# Editing an antibody against 4a-hydroxytetrahydrobiopterin dehydratase

The target is 4a-hydroxytetrahydrobiopterin dehydratase from Candidatus Adlerbacteria, or possibly one domain of it.

Target sequence: MSRMGLFYIGWTTDIGGQKICRIFEFNNFVEAVRFVNEIATITEEAWHHPDVHIFYNKVVLDLTTHDVSGVSEKDYILAGKIDEISK

Its site combines loop residues between Arg3 and Ile15 with strand residues Cys21 to Glu25, Phe55, Lys58 and Val60. The binder is an antibody Fv with a heavy chain (HC) and a light chain (LC), each numbered sequentially.

Starting design: VH: QVQLQHSGGGLEQPGGSLRISCAASGFTSSYYGGSWVRQAPGKGLQWVSTISGSGSSTHYADSVRGRFTVSRDTSKNMVYLQMNSLRVEDTALYYCVKLEALREFWGQGTLVTVSS VL: DIQMTQSPATLSVSPGETVTLSCRASQSISDDLAWYRHKAGQAPMILVSGASNRASGAPARFSGSGYGTEFTLTITSLQSEDFAVYYCLQSRSRQVTFGQGTKVEVK

Co-folded model of the target and the binder:
């Protein structure tokens, strides 16, 4: 689900098109960390890694492709896989 | 607990200006922006404006575009609506809306009355 | 603009009944549809988003369904706080629009 009422809650591109980011929220810290561990597995398999920020029960993920100094198809493919894990 | 505190409502003449604001407290993130929705007396809900979390993207209902400006102050967790060239039809209860824990929270609203 | 048409305009029912409210879009909005309850003297409350996803904090008696142009909200076992006005909202287009509302009132 990419919308919550009036708000878009999906992946957002920054102004310069340099990254896409999304925030994920969980019931508690344990669930947030479990989510990060699941992401770690798929990002190693894809050999493509997000920046991961954990704020207690929230995880903020940033995706970018340094080789092209911006967002690439790799970022969107990985974002889709991450979205499936968060379900 | 999350709270949305409205301020700035009141009475104004057609053609006048008014600024309304919404102070957010108890929110753990300012990652999402804010939205304004209004309800004229005896009418339904009408979306007015939305601002992104960064403040870089703003959107307006056609009925207010060019007259209203939405803005925010991230450091103070504030959302503003500057209303210029006010019309009688802008008379309404104005709600601010914010997201917390992926759930919408609505303030109790502030009344704006535009009449001669 | 996408017009959202709600039916019925008013529904008179008794506590404990199950009711279904309808919302029709003038063009496809996929599942970008939300439902709100607005009790007199209170702020609106989101009940459903994404057509069928119950919002956090919304009572389990609310369920949404639909895709494209036809949407429904079902309220099972109506409670006293459910006598209110209900709005659907589309957020597919840049002009976000509410339906005109359905008033649910005690018979």
């Amino acid at each position: 689900m990419s919308r919550m009422g009036l708000f878009y809650i999906g992946w957002t591109t920054d102004i310069g098109g340099q990254k896409i980011c999304r925030i994920f929220e969980f019931n508690n810290f344990v669930e947030a960390v479990r989510f990060v561990n699941e992401i770690a597995t798929i990002t190693e398999e894809a050999w493509h890694h997000p920046d991961v920020h954990i704020f207690y029960n929230k995880v903020v993920l940033d995706l970018t492709t340094h080789d092209v100094s911006g967002v690439s198809e790799k970022d969107y493919i990985l974002a889709g896989k991450i979205d499936e894990i968060s379900k | 607990q999350v709270q949305l505190q409205h301020s700035g409502g009141g009475l104004e003449q057609p053609g006048g200006s008014l600024r309304i604001s919404c102070a957010a407290s108890g929110f753990t993130s300012s990652y999402y922006g804010g939205s304004w929705v209004r309800q004229a007396p005896g009418k339904g809900l009408q979306w007015v404006s939305t601002i992104s979390g960064s403040g870089s993207s703003t959107h307006y209902a056609d009925s207010v575009r060019g007259r209203f400006t939405v803005s925010r102050d991230t450091s103070k967790n504030m959302v503003y609506l500057q209303m210029n060239s006010l019309r009688v039809e802008d008379t309404a209860l104005y709600y601010c809306v914010k997201l917390e824990a992926l759930r919408e929270f609505w303030g109790q609203g502030t009344l704006v009355t535009v009449s001669s | 603009d996408i017009q959202m048409t709600q039916s019925p305009a008013t529904l008179s029912v008794s506590p404990g009944e199950t009711v279904t409210l309808s919302c029709r879009a003038s063009q496809s909005i996929s599942d970008d549809l939300a439902w709100y309850r607005h009790k007199a003297g209170q702020a609106p409350m989101i009940l459903v988003s994404g057509a069928s996803n119950r919002a956090s904090g919304a009572p389990a008696r609310f369920s949404g369904s639909g895709y494209g142009t036809e949407f429904t909200l079902t309220i099972t076992s109506l409670q006293s706080e459910d006598f209110a006005v209900y709005y659907c909202l589309q957020s597919r287009s840049r002009q976000v629009t509410f339906g005109q509302g359905t008033k649910v009132e005690v018979k």

All structures and binding changes here come from computation, not experiment. Each candidate is made from, and compared with, the best design so far, called the incumbent.

## 1. What do HC Leu102→Met and LC Ser91→Asp do?

Computed binding goes down sharply. HC Leu102 rests against target Ile9 and Glu25, while LC Ser91 touches target Arg3 and makes a backbone hydrogen bond to it. Aspartate might seem a natural partner for arginine, but the candidate has no reliable pose, so its contacts are unknown.

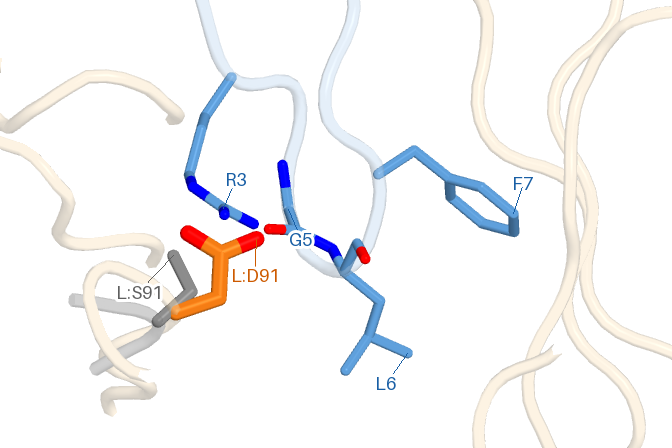
LC Ser91→Asp is overlaid on the earlier pose near target Arg3, with the old side chain gray, the new one orange and target residues blue. Here and below, any dashes link polar atoms that lie close in one sampled model; the text counts only contacts that most of the models share.

## 2. How do HC Ser35→Trp and LC Ser91→Arg fare?

The candidate is far inferior by the score and cannot be placed with confidence. HC Ser35 lies against target Leu6, where tryptophan may be too bulky. Arginine at LC 91 could repel target Arg3, although neither charge has helped there in these pairings.

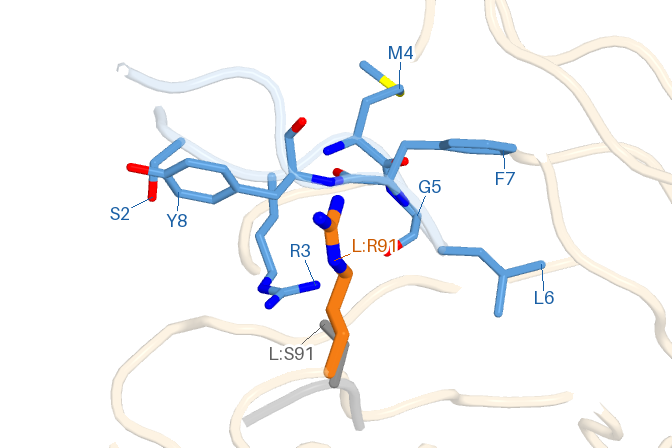
LC Ser91→Arg is overlaid on the earlier pose near target Arg3 and Leu6.

## 3. What follows from HC Tyr31→Arg and HC Leu99→Phe?

Computed binding drops steeply, and no dependable pose emerges. HC Tyr31 covers target Ile23 and Val60, a nonpolar patch that probably suits a ring better than a charge. HC Leu99 meets target Met4 and Phe7, where phenylalanine may fit poorly.

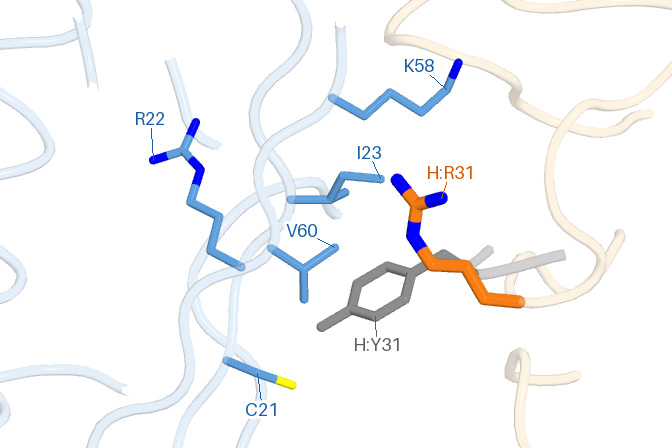
HC Tyr31→Arg is overlaid on the earlier pose near target Ile23 and Val60.

## 4. What about HC Tyr32→Phe and HC Lys98→Ser?

By the score, this pair is far inferior. HC Tyr32 packs against target Ile9 and Ile23, whereas HC Lys98 only grazes target Phe7. The edits remove a hydroxyl and a charge, but without a trustworthy pose the contacts cannot say which matters.

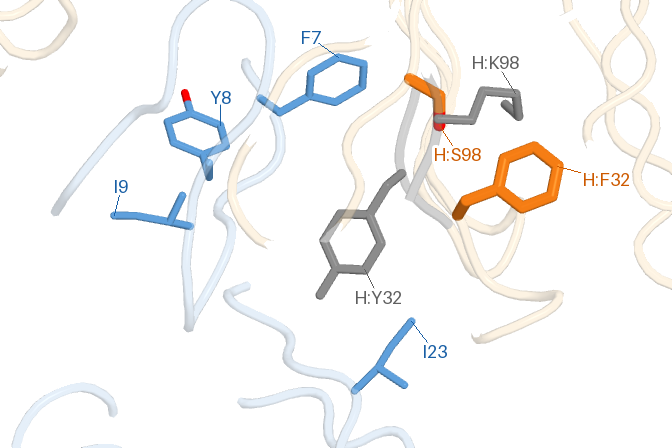
HC Tyr32→Phe and Lys98→Ser are shown with target Phe7, Ile9 and Ile23.

## 5. Where do HC Gly34→Asn and HC Ala101→Leu lead?

Computed binding goes up, and the candidate becomes the incumbent. HC 101 trades a backbone hydrogen bond to target Glu25 for packing against target Lys58, whose long hydrocarbon stem can suit leucine. HC 34 only brushes target Phe7, before and after.

Elsewhere, HC Glu104 stops packing against target Leu6, and LC Ser49 loses a hydrogen bond to target Gly5. The new packing may outweigh these losses, though neither edit is tested alone.

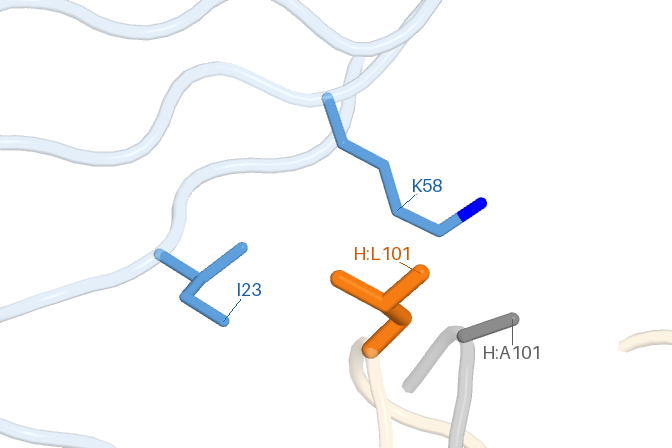
HC Ala101→Leu is shown near target Ile23 and Lys58, with the old binder overlaid on the new pose.

## 6. What do HC Gly33→Gln and LC Asp32→Ser do?

The candidate is much inferior by the score, with no convincing pose. HC Gly33 skims target Phe7, and a side chain there may disturb the loop. LC Asp32 lies against target Arg3, so serine may forfeit a charge attraction.

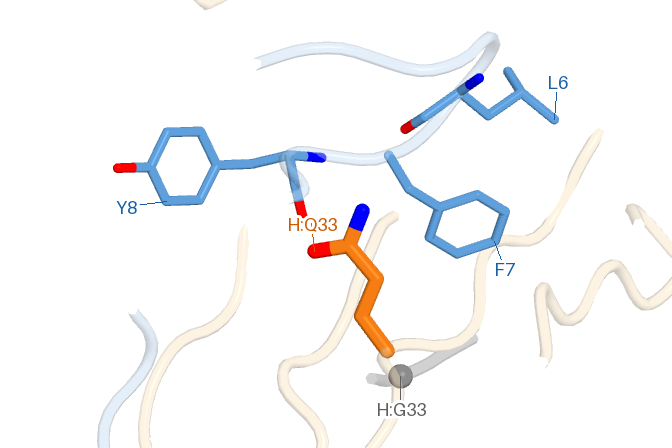
HC Gly33→Gln is overlaid on the earlier pose near target Leu6, Phe7 and Tyr8.

## 7. How do HC Leu99→His and HC Leu101→Ala fare?

Computed binding falls a long way, and the pose is uncertain. The pair removes two leucines, HC 99 against target Phe7 and HC 101 against target Lys58. Histidine is more polar and alanine shorter, so both contacts plausibly suffer.

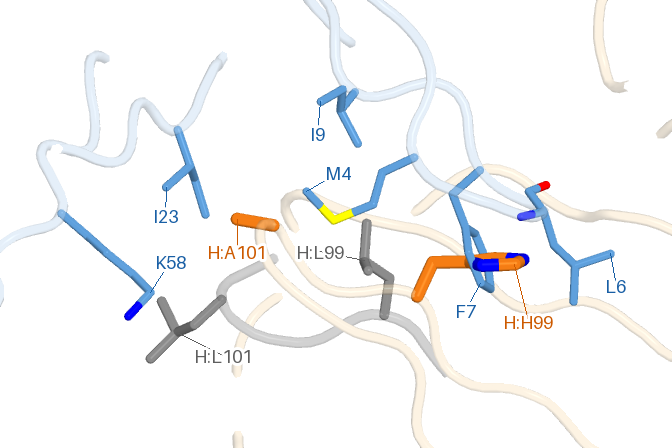
HC Leu99→His and Leu101→Ala are overlaid on the earlier pose near target Phe7 and Lys58.

## 8. What follows from HC Tyr31→Phe and HC Ser54→Asn?

This candidate is superior by the score, and both edits are kept. HC 31 gives up a backbone hydrogen bond to target Thr12, but now packs against that residue and target Arg22, as well as Cys21, Ile23 and Val60. HC 54 goes from grazing target Ile15 to resting on it.

HC Thr28 and Leu101 also gain contact with target Phe55. Closer packing across the site probably explains the pair's gain.

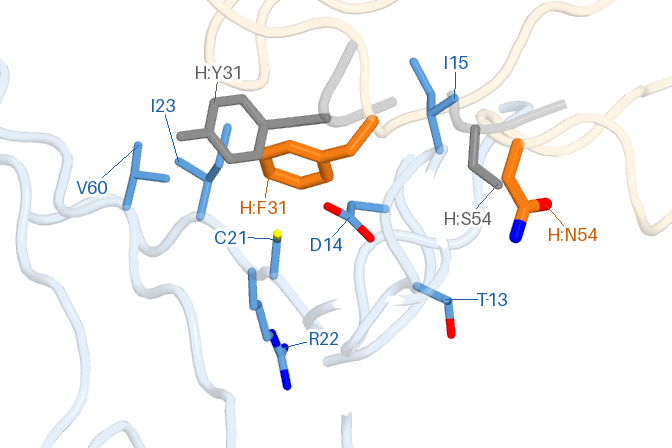
HC Tyr31→Phe and Ser54→Asn are shown with target Ile15, Cys21, Arg22, Ile23 and Val60.

## 9. What about HC Phe31→Val and LC Ser56→His?

Computed binding goes far down, and the pose shifts. HC 31 leaves its patch around target Ile23 for target Glu84, while LC 56 grazes target Glu73 instead of Glu25. HC Tyr32 loses its hydrogen bonds to the backbone of target Ile9 and Ile23. Valine may be too small to replace the ring.

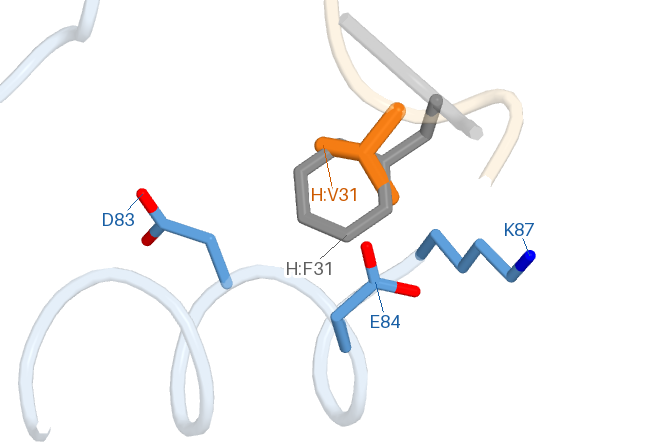
HC Phe31→Val is shown near target Asp83, Glu84 and Lys87, with the old binder overlaid on the new pose.

## 10. Where do HC Tyr32→Asp and HC Glu104→Ser lead?

The result is far inferior by the score and lacks a credible pose. HC Tyr32 both packs against target Ile9 and Ile23 and hydrogen-bonds to their backbone. HC Glu104 touches target Phe7 and bonds to the backbone of target Leu6. The shorter replacements probably cannot reach these partners.

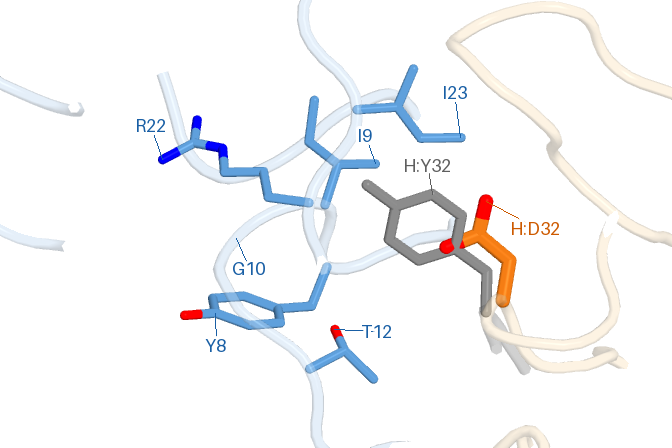
HC Tyr32→Asp is overlaid on the earlier pose near target Ile9 and Ile23.

## 11. What do HC Gly33→Lys and HC Ser35→Gly do?

Computed binding goes down heavily. HC Lys33 adds packing against target Phe7 and Tyr8, plus hydrogen bonds to target Thr12 and the Tyr8 backbone. However, HC 35 no longer packs against target Leu6 or Phe7, HC Tyr32 loses its hold on target Ile9, and HC Thr28 leaves target Phe55. The new contacts seem to displace more useful ones.

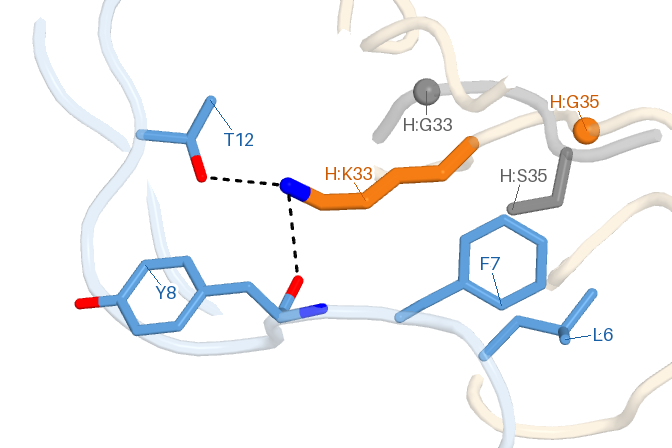
HC Gly33→Lys and Ser35→Gly are shown with target Leu6, Phe7, Tyr8 and Thr12.

## 12. How do HC Phe31→Met and HC Asn54→Tyr fare?

The incumbent stays, as the candidate is inferior by the score. HC Met31 keeps target Cys21, Arg22 and Ile23 but loses Thr12 and Val60, and HC Tyr32 loses its bond to target Ile9. HC Tyr54 spreads from target Ile15 onto Thr13 and Asp14, apparently without making up the difference.

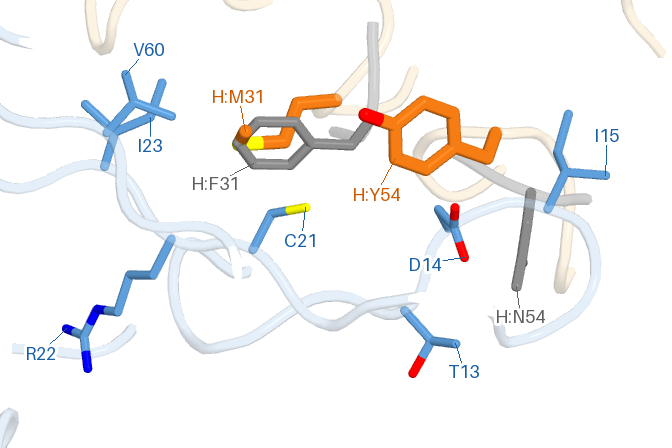
HC Phe31→Met and Asn54→Tyr are shown with target Ile15, Ile23 and Val60.

## 13. What follows from HC Asn54→Ser and HC Leu99→His?

Computed binding declines sharply, leaving no reliable pose. The edits alter contacts with target Ile15 and Phe7, respectively. Earlier designs held a pose with HC Ser54, so histidine beside target Phe7 is the likelier cause.

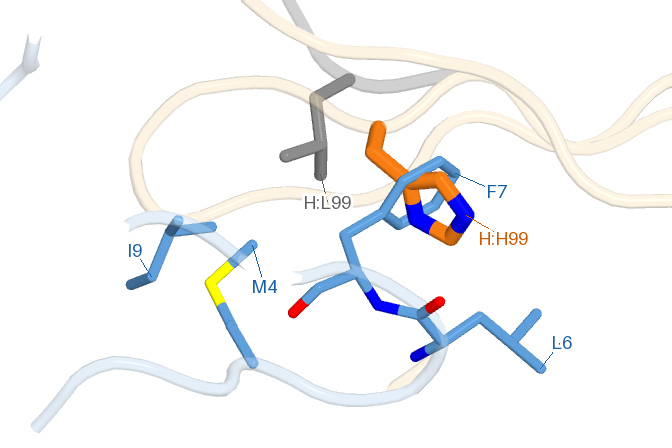
HC Leu99→His is overlaid on the earlier pose near target Met4 and Phe7.

## 14. What about HC Ser30→Leu and HC Ser35→Thr?

By the score the pair is superior, making this the new incumbent. HC Leu30 packs against target Ile15, which serine only skimmed. HC Thr35 keeps target Leu6 but gives up Phe7. LC Tyr36 also reaches target Leu6, while HC Glu104 loses its hydrogen bond there. Better coverage of two nonpolar target residues may account for the gain.

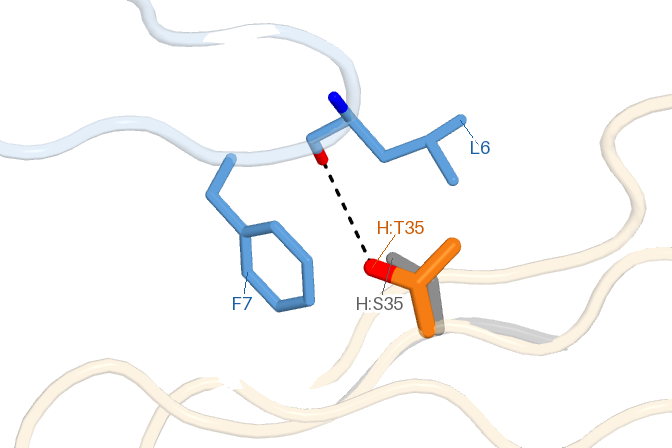
HC Ser35→Thr is shown with target Leu6 and Phe7.

## 15. Where do HC Leu101→Phe and HC Glu104→Thr lead?

Computed binding goes down greatly, and the placement is doubtful. HC Leu101 fits against target Phe55 and Lys58, where a rigid ring may be awkward. Threonine at HC 104 may be too short to maintain glutamate's contact with target Phe7.

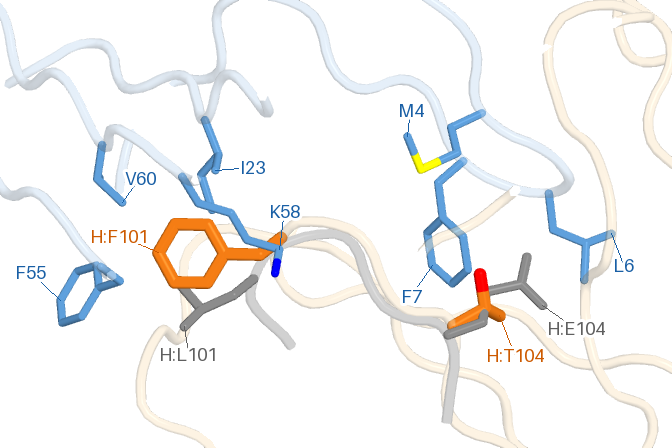
HC Leu101→Phe and Glu104→Thr are overlaid on the earlier pose near target Phe7, Phe55 and Lys58.

## 16. What do HC Gly33→Tyr and HC Asn34→Leu do?

The candidate proves far inferior by the score. HC Tyr33 gains packing against target Phe7 and Thr12, while HC 34 still only brushes Phe7. As with lysine at HC 33, HC Tyr32 loses target Ile9 and HC Thr28 loses target Phe55, suggesting that a side chain here unseats the loop.

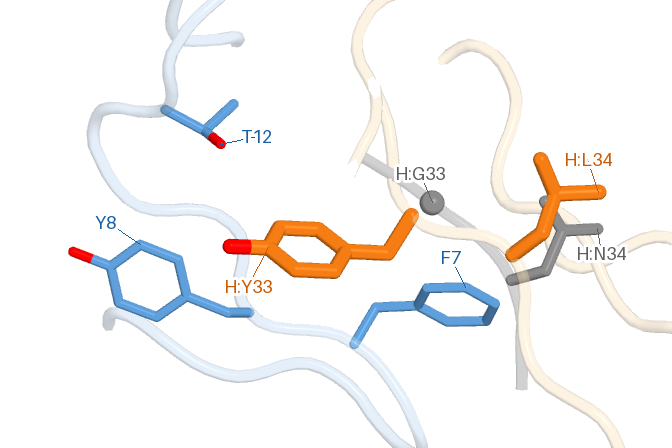
HC Gly33→Tyr and Asn34→Leu are shown with target Phe7, Tyr8 and Thr12.

## 17. How do LC Ala34→Gln and LC Leu89→Met fare?

Computed binding falls steeply, with no dependable pose. LC Ala34 just reaches target Gly5, and LC Leu89 lies against target Gly5 and Leu6. Longer side chains may crowd this part of the target loop.

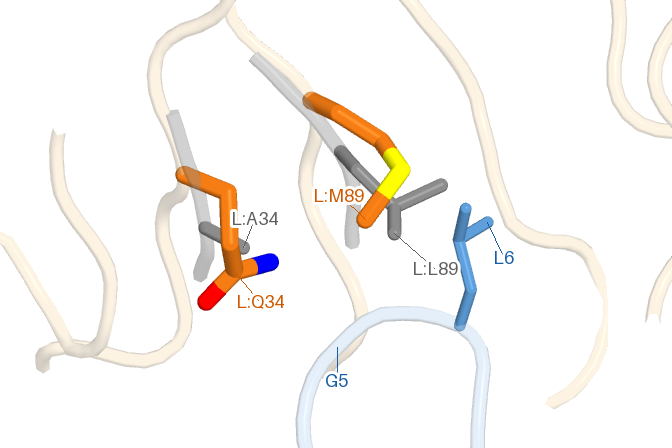
LC Ala34→Gln and Leu89→Met are shown with target Gly5 and Leu6.

## 18. What follows from HC Phe31→Ile and HC Leu99→Gln?

The score puts this candidate far below the incumbent, and its pose is unresolved. Isoleucine probably cannot cover the patch around target Ile23 as HC Phe31 does, while glutamine puts a polar group where HC Leu99 meets target Phe7.

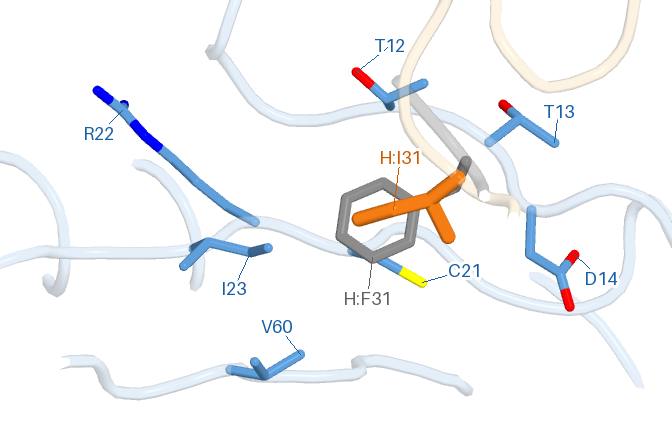
HC Phe31→Ile is overlaid on the earlier pose near target Cys21, Ile23 and Val60.

## What this target wants

Candidate 14 is the best overall, far superior to the start by the score and with a confidently predicted interface. It carries HC Ser30→Leu, Tyr31→Phe, Gly34→Asn, Ser35→Thr, Ser54→Asn and Ala101→Leu.

Final design: VH: QVQLQHSGGGLEQPGGSLRISCAASGFTSLFYGNTWVRQAPGKGLQWVSTISGNGSSTHYADSVRGRFTVSRDTSKNMVYLQMNSLRVEDTALYYCVKLELLREFWGQGTLVTVSS VL: DIQMTQSPATLSVSPGETVTLSCRASQSISDDLAWYRHKAGQAPMILVSGASNRASGAPARFSGSGYGTEFTLTITSLQSEDFAVYYCLQSRSRQVTFGQGTKVEVK

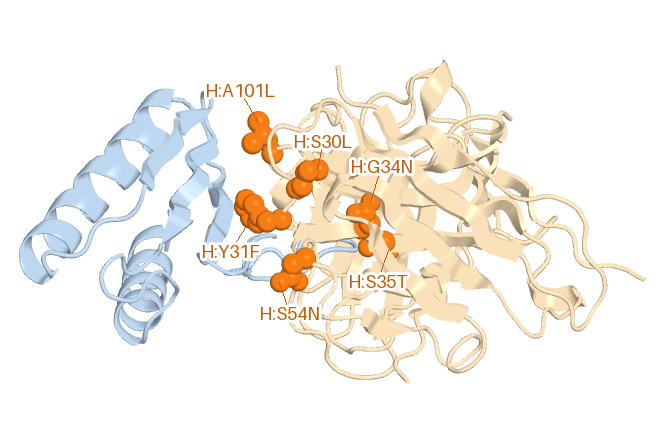
The final complex shows the target in pale blue, the binder in pale orange and side chains that differ from the start as orange spheres.

The predictions favor close, largely nonpolar packing. Target Leu6 is enclosed by HC Thr35, Val37, Val97 and Trp106, with LC Tyr36, Leu89 and Phe98. Target Phe7 meets HC Val97, Leu99 and Glu104. The patch around target Ile23 favors phenylalanine at HC 31, with HC Leu102 nearby and HC Tyr32 supplying a ring and hydrogen bonds to the target backbone. Leucines at HC 30 and 101 cover target Ile15 and target Phe55 and Lys58, respectively, with HC Asn54 also against Ile15.

Because every edit comes paired, these preferences are inferences. The predictions favor keeping glycine at HC 33, leucine at HC 99 and a small side chain such as threonine at HC 35. They argue against removing the rings at HC 31 and 32, shortening HC Glu104, charging LC 91, or adding contacts at the expense of HC Tyr32's hold on target Ile9.